Substitutions in a nanobody modelled against DNA polymerase IV

The starting design is a nanobody that lies against DNA polymerase IV from Lactobacillus helveticus, mainly through its CDR3 loop. Nothing was measured at the bench: all structures and outcomes come from computational prediction.

Target sequence: MNKQNLLPQNDIHRRIIHLDMDAFYASVETQRNPELKNKALVIGQDPRNNGGHGVVATCNYVARKYGVHSAMPAIKAVKLIPKSELVFVRPDFKKYRSVSAKIHSFMHEITDKVESIALDEAYLDVTHNKLGQNLAVQLAIGLQRRIRTELGLNSSFGVSYNKFLAKMGSEYAKPFGRTVILPYEAKQFLGMQKIEKFPGVGPKTQEQLHEMGIYTGADLQKVADFVLIKKFANCNNKLNTFG

Starting nanobody: DVQLVESGGGLVQAGGSLRVSCAASGRTSNIKTYGWFRQAPGKEREFVAAIIVGSGSTYYADSVKGRFTISRDSAKNTVYLQMNSLKPEDTAVYYCAAINGIGFDLEALEELALYWGQGTQVTVSS

Predicted starting complex, target first:
Amino acid sequence: MNKQNLLPQNDIHRRIIHLDMDAFYASVETQRNPELKNKALVIGQDPRNNGGHGVVATCNYVARKYGVHSAMPAIKAVKLIPKSELVFVRPDFKKYRSVSAKIHSFMHEITDKVESIALDEAYLDVTHNKLGQNLAVQLAIGLQRRIRTELGLNSSFGVSYNKFLAKMGSEYAKPFGRTVILPYEAKQFLGMQKIEKFPGVGPKTQEQLHEMGIYTGADLQKVADFVLIKKFANCNNKLNTFG
Amino acid sequence: DVQLVESGGGLVQAGGSLRVSCAASGRTSNIKTYGWFRQAPGKEREFVAAIIVGSGSTYYADSVKGRFTISRDSAKNTVYLQMNSLKPEDTAVYYCAAINGIGFDLEALEELALYWGQGTQVTVSS
Repeated sequence: MNKQNLLPQNDIHRRIIHLDMDAFYASVETQRNPELKNKALVIGQDPRNNGGHGVVATCNYVARKYGVHSAMPAIKAVKLIPKSELVFVRPDFKKYRSVSAKIHSFMHEITDKVESIALDEAYLDVTHNKLGQNLAVQLAIGLQRRIRTELGLNSSFGVSYNKFLAKMGSEYAKPFGRTVILPYEAKQFLGMQKIEKFPGVGPKTQEQLHEMGIYTGADLQKVADFVLIKKFANCNNKLNTFG
Repeated sequence: DVQLVESGGGLVQAGGSLRVSCAASGRTSNIKTYGWFRQAPGKEREFVAAIIVGSGSTYYADSVKGRFTISRDSAKNTVYLQMNSLKPEDTAVYYCAAINGIGFDLEALEELALYWGQGTQVTVSS
């Protein structure tokens, strides 16, 4: 495989913001009931009252410290969190859609090029913007501040020249994160990331990469492409486009 | 909910050395980058040095490379700036800053900063 084919083919002049709400449903519920702030809050049905069924829709950062995460079986969350700290709240999607619509109205004041991924997550292409701002980071900071001041909610952002890096940026530092990855910084940033943070690297692929001594993006960058092709044919293109 | 307190500033002769400190307290677990900035009288605040938590990678403005060293003591949650071979041009108020995130563009670091200290005066006499 030619090393030239490993370089990103994306337009390096694009500026993409990935905006990601911090524990969105849980944050909205905490606004409704501030006493939830210090509880281990899980959004979902309480499995102790429904025969052990269901999954965690999301949870606040108190609950995350116990190892709870989205899509986890709700009964597992019960086992991980002390009973005195655990609170379940059922999701109110009508309210979440209403709040998300307000957030999207803010985004559309910046650009028409908004791609919603979920109620709590969107990409903005701000290469050209409605506000006449030359710096994408200023647009991202402004949006983050506005969401906090007008809605009382925290969000994290990543700014980069493509969606992949922008999303890794918003996930790099939560909550209330601010990450900027310009084209010449991409290799260094990816090199710092744990391999399980890369798209297409699930638990099994992570185990295989760890067995090869690959724990970071830097480790991955040192490995010959033909080794990756043999071992990881389905995810190799994603791993090789980093750089 | 993060407080940054600088200390260690003072008067020093050109060619001398000084170490300034930044003690971080509060909800510091999400801080990914600490930085030092400085502002001389009548000038805009400028980047001096940054350190990334975890990796320990360091970055310096060209004007201080080879003379200044940023470091961090994770146990004390304190960031240091060792300043050697000081020049009168280094006279400024030195500010500590913290970021929940990272930006490698030196101009972006100042804009990304969430928390700032009140500053410590460093004066270098000829």

Numbering runs sequentially along each chain, not by an antibody scheme, and residues beyond 126 are always the target's. The nanobody's Asn100 and Ile102 make backbone hydrogen bonds with the target strand carrying Arg178 and Val180, while Phe104 and Leu112 rest on neighbouring side chains. From CDR1, Lys32 reaches Tyr172, and from CDR2, Tyr59 hydrogen-bonds to Gln188. Each round is compared with the baseline, the best design so far.

In the first round, K32D/F104L/L112P is predicted to diminish binding sharply, leaving no reliable pose. Proline cannot donate a backbone hydrogen bond and may disturb the one linking Leu112 to the target's Arg178, but the charge reversal or the lost ring could also be responsible.

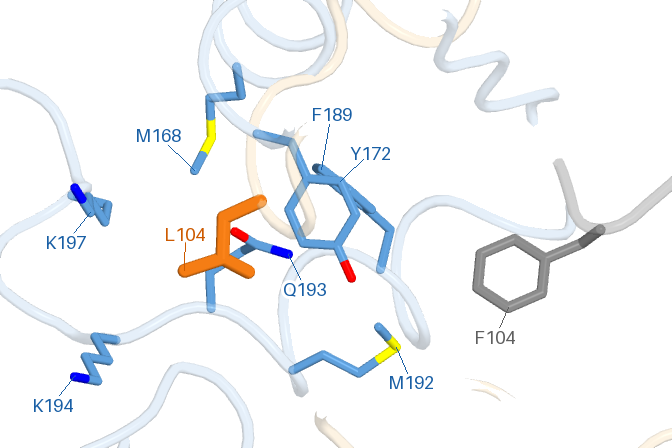
F104L laid onto the earlier pose near target Tyr172, Phe189 and Met192, with the old side chain gray, the new one orange and target residues blue. Throughout, dashed lines are the polar contacts of just the one model drawn; the text counts only contacts that most of the models share.

K32Q/D105T/L112Y also greatly diminishes predicted binding, and the model cannot place the nanobody with confidence. Tyrosine may be too bulky for the site Leu112 occupies among the target's Val137, Arg178 and Val180, though it is not tested alone.

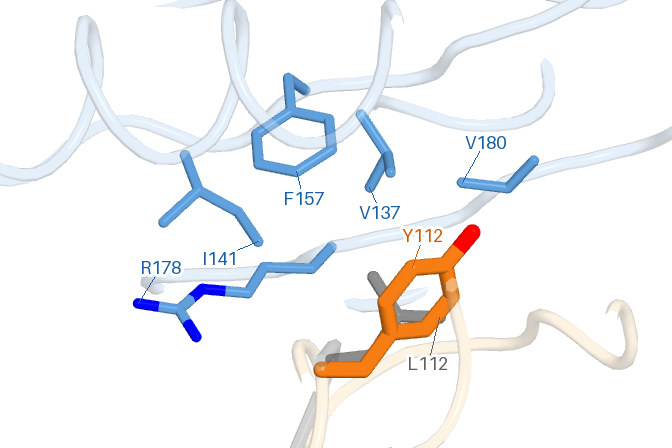
L112Y beside target Val137, Ile141, Phe157, Arg178 and Val180.

G54S/A108L/A113M is predicted to boost binding substantially and becomes the baseline. The new side chains make only light contact: Ser54 with the target's Tyr172 and Met192, Leu108 with Val137, Val180 and Leu182, and Met113, like the alanine before it, with Arg178. Elsewhere, the nanobody's Asn30 meets Pro175 and Lys32 hydrogen-bonds to the Tyr172 backbone, although Asp105 now sits near the like-charged Glu185. No single substitution can take the credit.

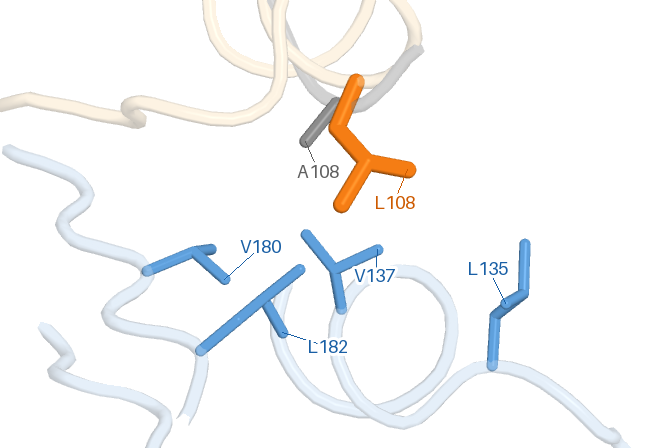
A108L with target Leu135, Val137, Val180 and Leu182.

With N30H/Y59G/I102F, predicted binding is severely diminished and no dependable pose remains. Glycine cannot supply Tyr59's side-chain hydrogen bond, and phenylalanine may crowd the space Ile102 fills between the target's Tyr172 and Phe189.

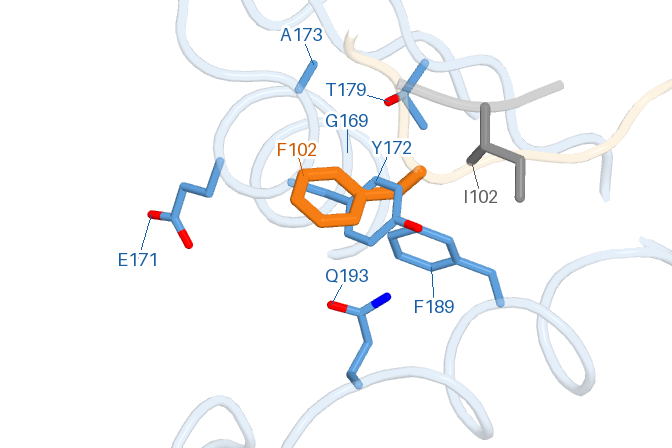
I102F laid onto the earlier pose near target Tyr172, Thr179 and Phe189.

N30T leaves predicted binding essentially unchanged. Threonine rests on the target's Pro175 as asparagine did, and new hydrogen bonds from the nanobody's Asn100 to the backbone of Ala173 and Lys174 bring no evident benefit.

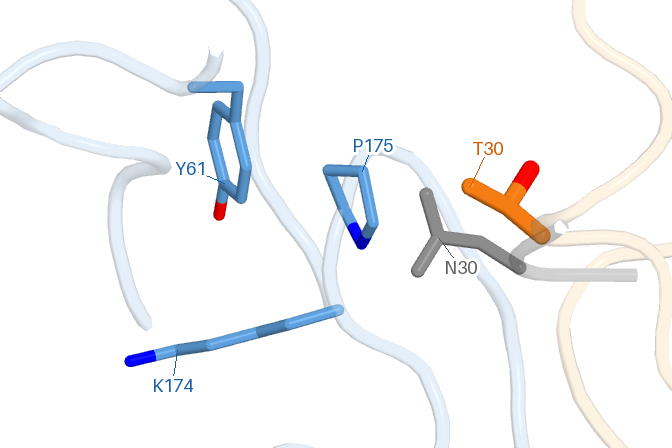
N30T near target Lys174 and Pro175.

The model predicts that S29I/N100Y/G101I diminishes binding drastically, with no trustworthy pose. Ser29 had no steady contact, but Asn100 and Gly101 lie against the target's strand and the loop preceding it, where two larger side chains could obstruct backbone pairing.

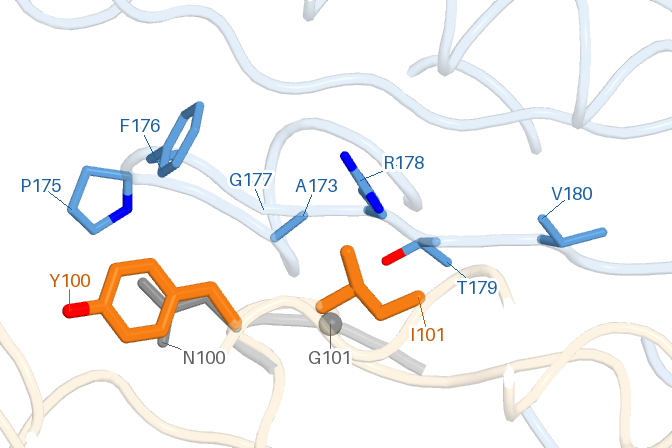
N100Y/G101I laid onto the earlier pose along target Ala173 and Pro175 to Val180.

N30L makes no appreciable difference to predicted binding, and the baseline stands. Leucine also lies on the target's Pro175, so polar and nonpolar side chains seem to serve about equally here.

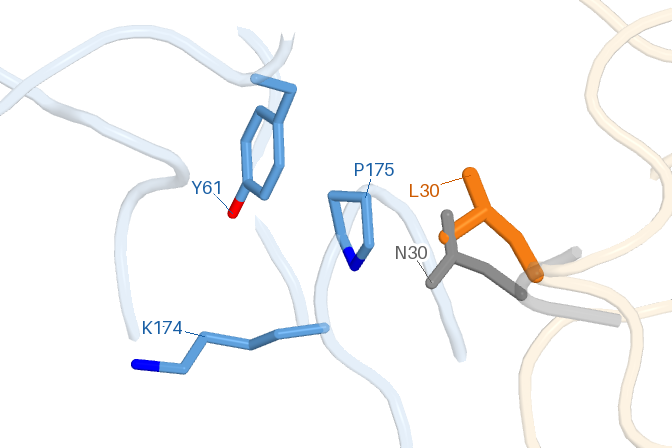
N30L near target Lys174 and Pro175.

The CDR2 substitution I52S is predicted to diminish binding. Isoleucine packed against the target's Met192, which serine only grazes. The lost hydrophobic contact probably matters, since the design falls behind even though Asp105 is no longer close to Glu185.

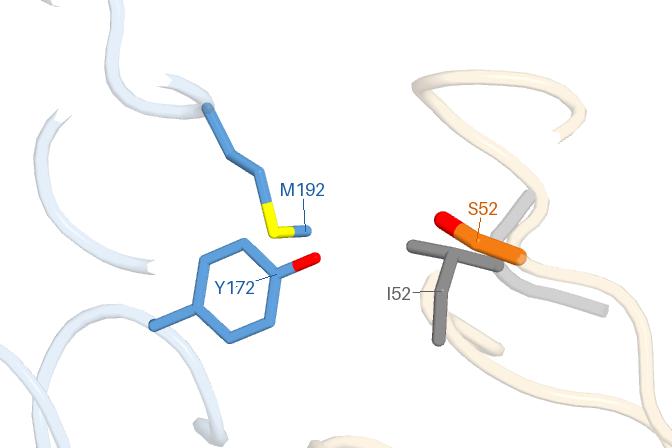
I52S with target Tyr172 and Met192.

F104T likewise diminishes predicted binding. The ring covered the target's Glu185, Gln188, Phe189 and Met192, whereas threonine offers only a hydrogen bond to Glu185, and Ile52 loses its hold on Met192 too. A small polar group appears to be a poor exchange for broad packing.

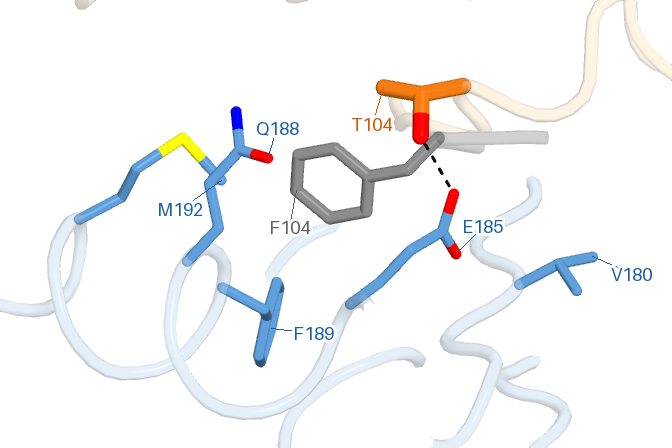
F104T facing target Glu185, Gln188, Phe189 and Met192.

For K32L/I52M/Y59L, the prediction is diminished binding. Leu32 stays on the target's Tyr172 but cannot hydrogen-bond to its backbone as lysine did, Met52 leaves Met192, and Leu59 loses the bond to Gln188. Any of these losses could contribute.

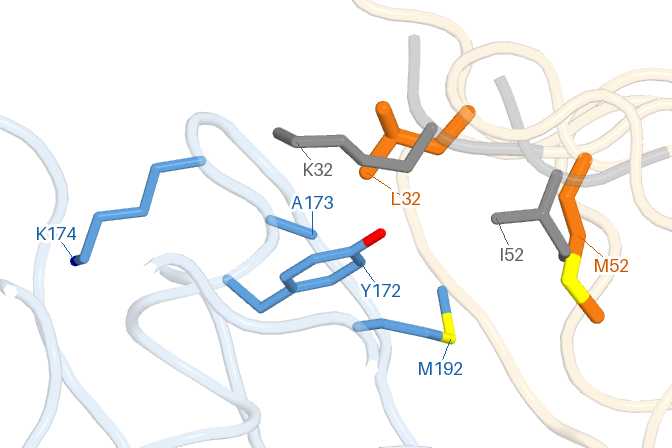
K32L/I52M with target Tyr172, Ala173, Lys174 and Met192.

I102V is predicted to boost binding and is carried forward. Valine keeps the backbone bonds to the target's Arg178 and Val180 and the packing on Tyr172 and Phe189, giving up only Met192. The contacts do not explain the gain, though a smaller β-branched residue may fit the paired strands more comfortably.

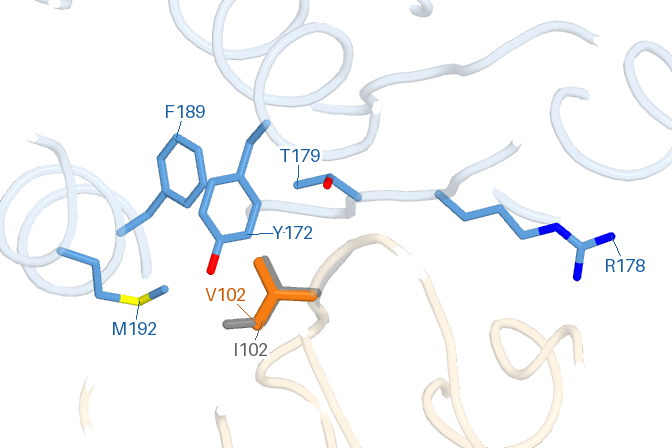
I102V among target Tyr172, Arg178, Thr179, Phe189 and Met192.

Against this baseline, I52T/F104L/L114F greatly diminishes predicted binding. Thr52 leaves the target's Met192, and Leu104 retains Glu185 and Gln188 but reaches neither Phe189 nor Met192. Phe114 keeps leucine's contacts with Phe176 and Arg178, so suspicion falls on the first two substitutions.

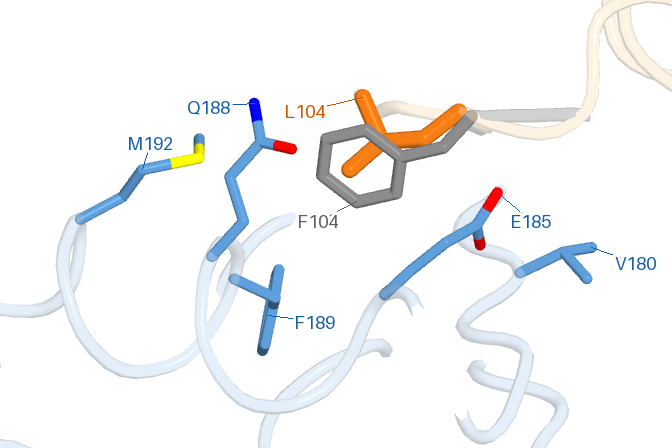
F104L facing target Glu185, Gln188, Phe189 and Met192.

On its own, V102Q is predicted to diminish binding steeply. Glutamine preserves the backbone pairing and even hydrogen-bonds to the target's Tyr172, but trades packing on Phe189 for Met192. Burying a polar amide in this hydrophobic site probably costs more than the new bond returns.

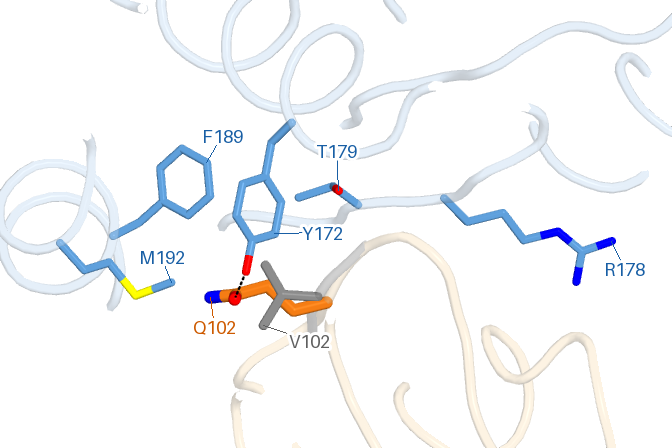
V102Q among target Tyr172, Arg178, Thr179, Phe189 and Met192.

Predicted binding is much diminished by Y59V/G101F/V102K, and the nanobody adopts a different pose. Neither Val59 nor Lys102 holds a steady contact, so position 102 no longer pairs with the target strand, while Phe101 takes the surface Phe104 covered in the baseline. Added bulk and charge at the strand plausibly force the shift.

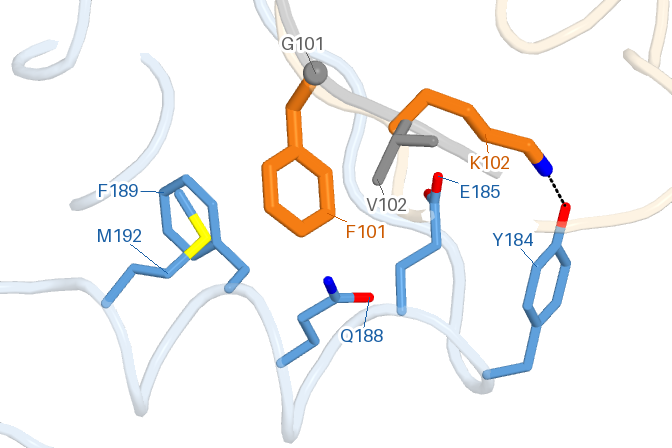
G101F/V102K, with the old binder laid onto the new pose, near target Glu185, Gln188, Phe189 and Met192.

G103A/L106G/E111L boosts predicted binding and becomes the new baseline. Ala103 brushes the target's Val180 as glycine did, and position 106 still has no steady contact. Leu111 packs against Gln138 in place of glutamate's hydrogen bonds to Gln138 and Arg178, and Leu108 settles onto Leu182. The bonds from the nanobody's Lys32 and Tyr59 also disappear, suggesting that they are dispensable, although the source of the gain is not isolated.

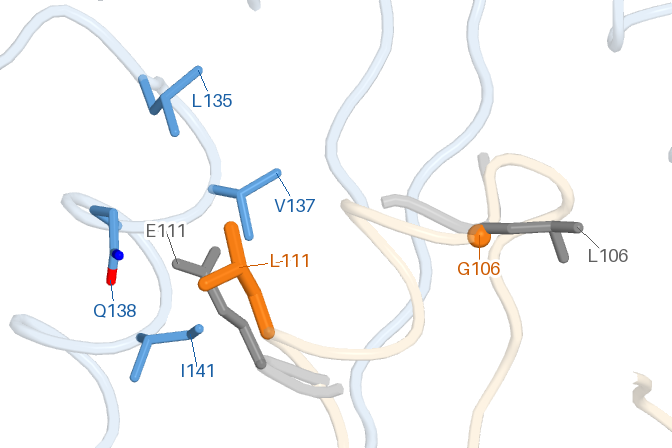
E111L/L106G near target Leu135, Val137, Gln138 and Ile141.

F104Y/L108F/L114I has little effect on predicted binding and is not kept. Tyr104 retains the ring's contacts except the target's Met192, Phe108 spreads onto Leu135 and Val180, and Ile114 stays on Phe176 and Arg178. These similar side chains seem tolerated, though gains and losses might cancel.

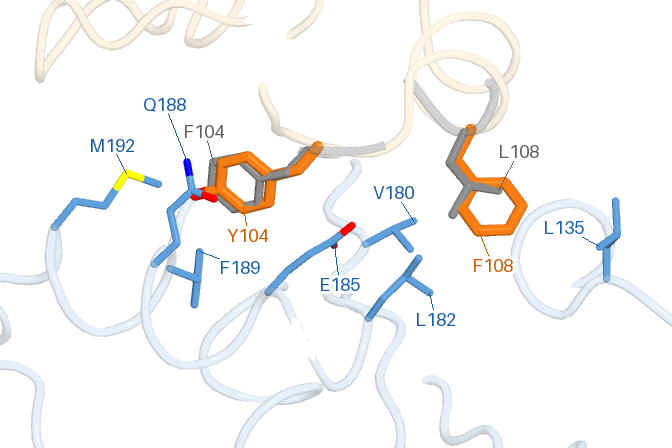
F104Y/L108F with target Leu135, Val180, Leu182, Glu185, Gln188 and Phe189.

K32Y/N100L/L108I is predicted to diminish binding. Tyr32 keeps lysine's packing partners, and Ile108 shifts from the target's Val137 to Val180. Leu100 still pairs with Arg178 and now touches Phe176, but lacks asparagine's hydrogen bonds to the backbone of Lys174 and Pro175, a plausible though unisolated cause.

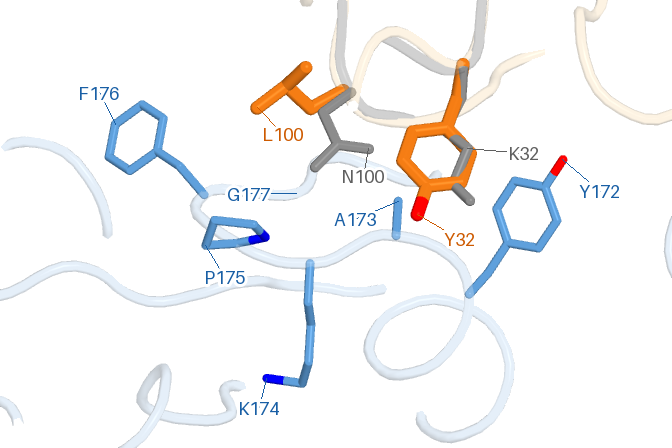
N100L/K32Y beside the target segment from Tyr172 to Gly177.

The best design overall carries G54S/I102V/G103A/L106G/A108L/E111L/A113M. Its interface is modelled with confidence, and it is predicted to bind far better than the starting nanobody.

Final nanobody: DVQLVESGGGLVQAGGSLRVSCAASGRTSNIKTYGWFRQAPGKEREFVAAIIVSSGSTYYADSVKGRFTISRDSAKNTVYLQMNSLKPEDTAVYYCAAINGVAFDGELLELLMLYWGQGTQVTVSS

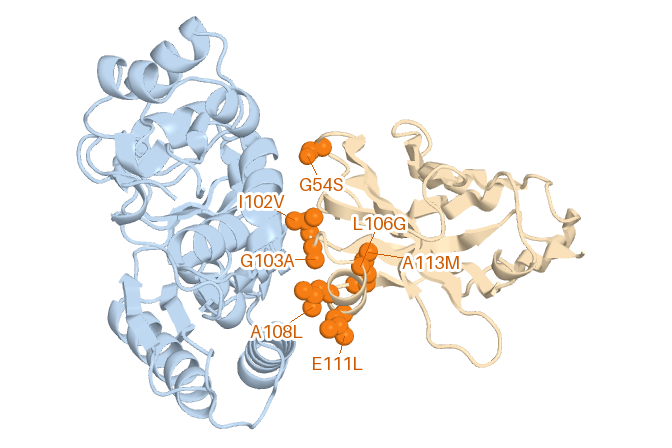
The final complex, with the target pale blue, the nanobody pale orange and side chains that differ from the start as orange spheres.

For this target, the predictions favor a CDR3 that pairs through positions 100 and 102 with the backbone of Arg178 and Val180, flanked by hydrophobic packing. The clearest preferences, drawn from single substitutions, are for compact, nonpolar valine at 102 against Tyr172 and Phe189, a large side chain such as phenylalanine at 104 over Phe189 and Met192, and isoleucine at 52 on Met192. Position 30 is permissive.

Combined substitutions give weaker support to asparagine at 100 for bonding to the target's loop, glycine at 101, and leucine at 112 against Val137, Ile141, Phe157 and Val180. Nonpolar residues also appear to suit 108, 111 and 114. The predictions argue against polar replacements at 52, 102 and 104, even those that add a hydrogen bond, and, more tentatively, against bulky side chains at 100 to 102 or proline or tyrosine at 112.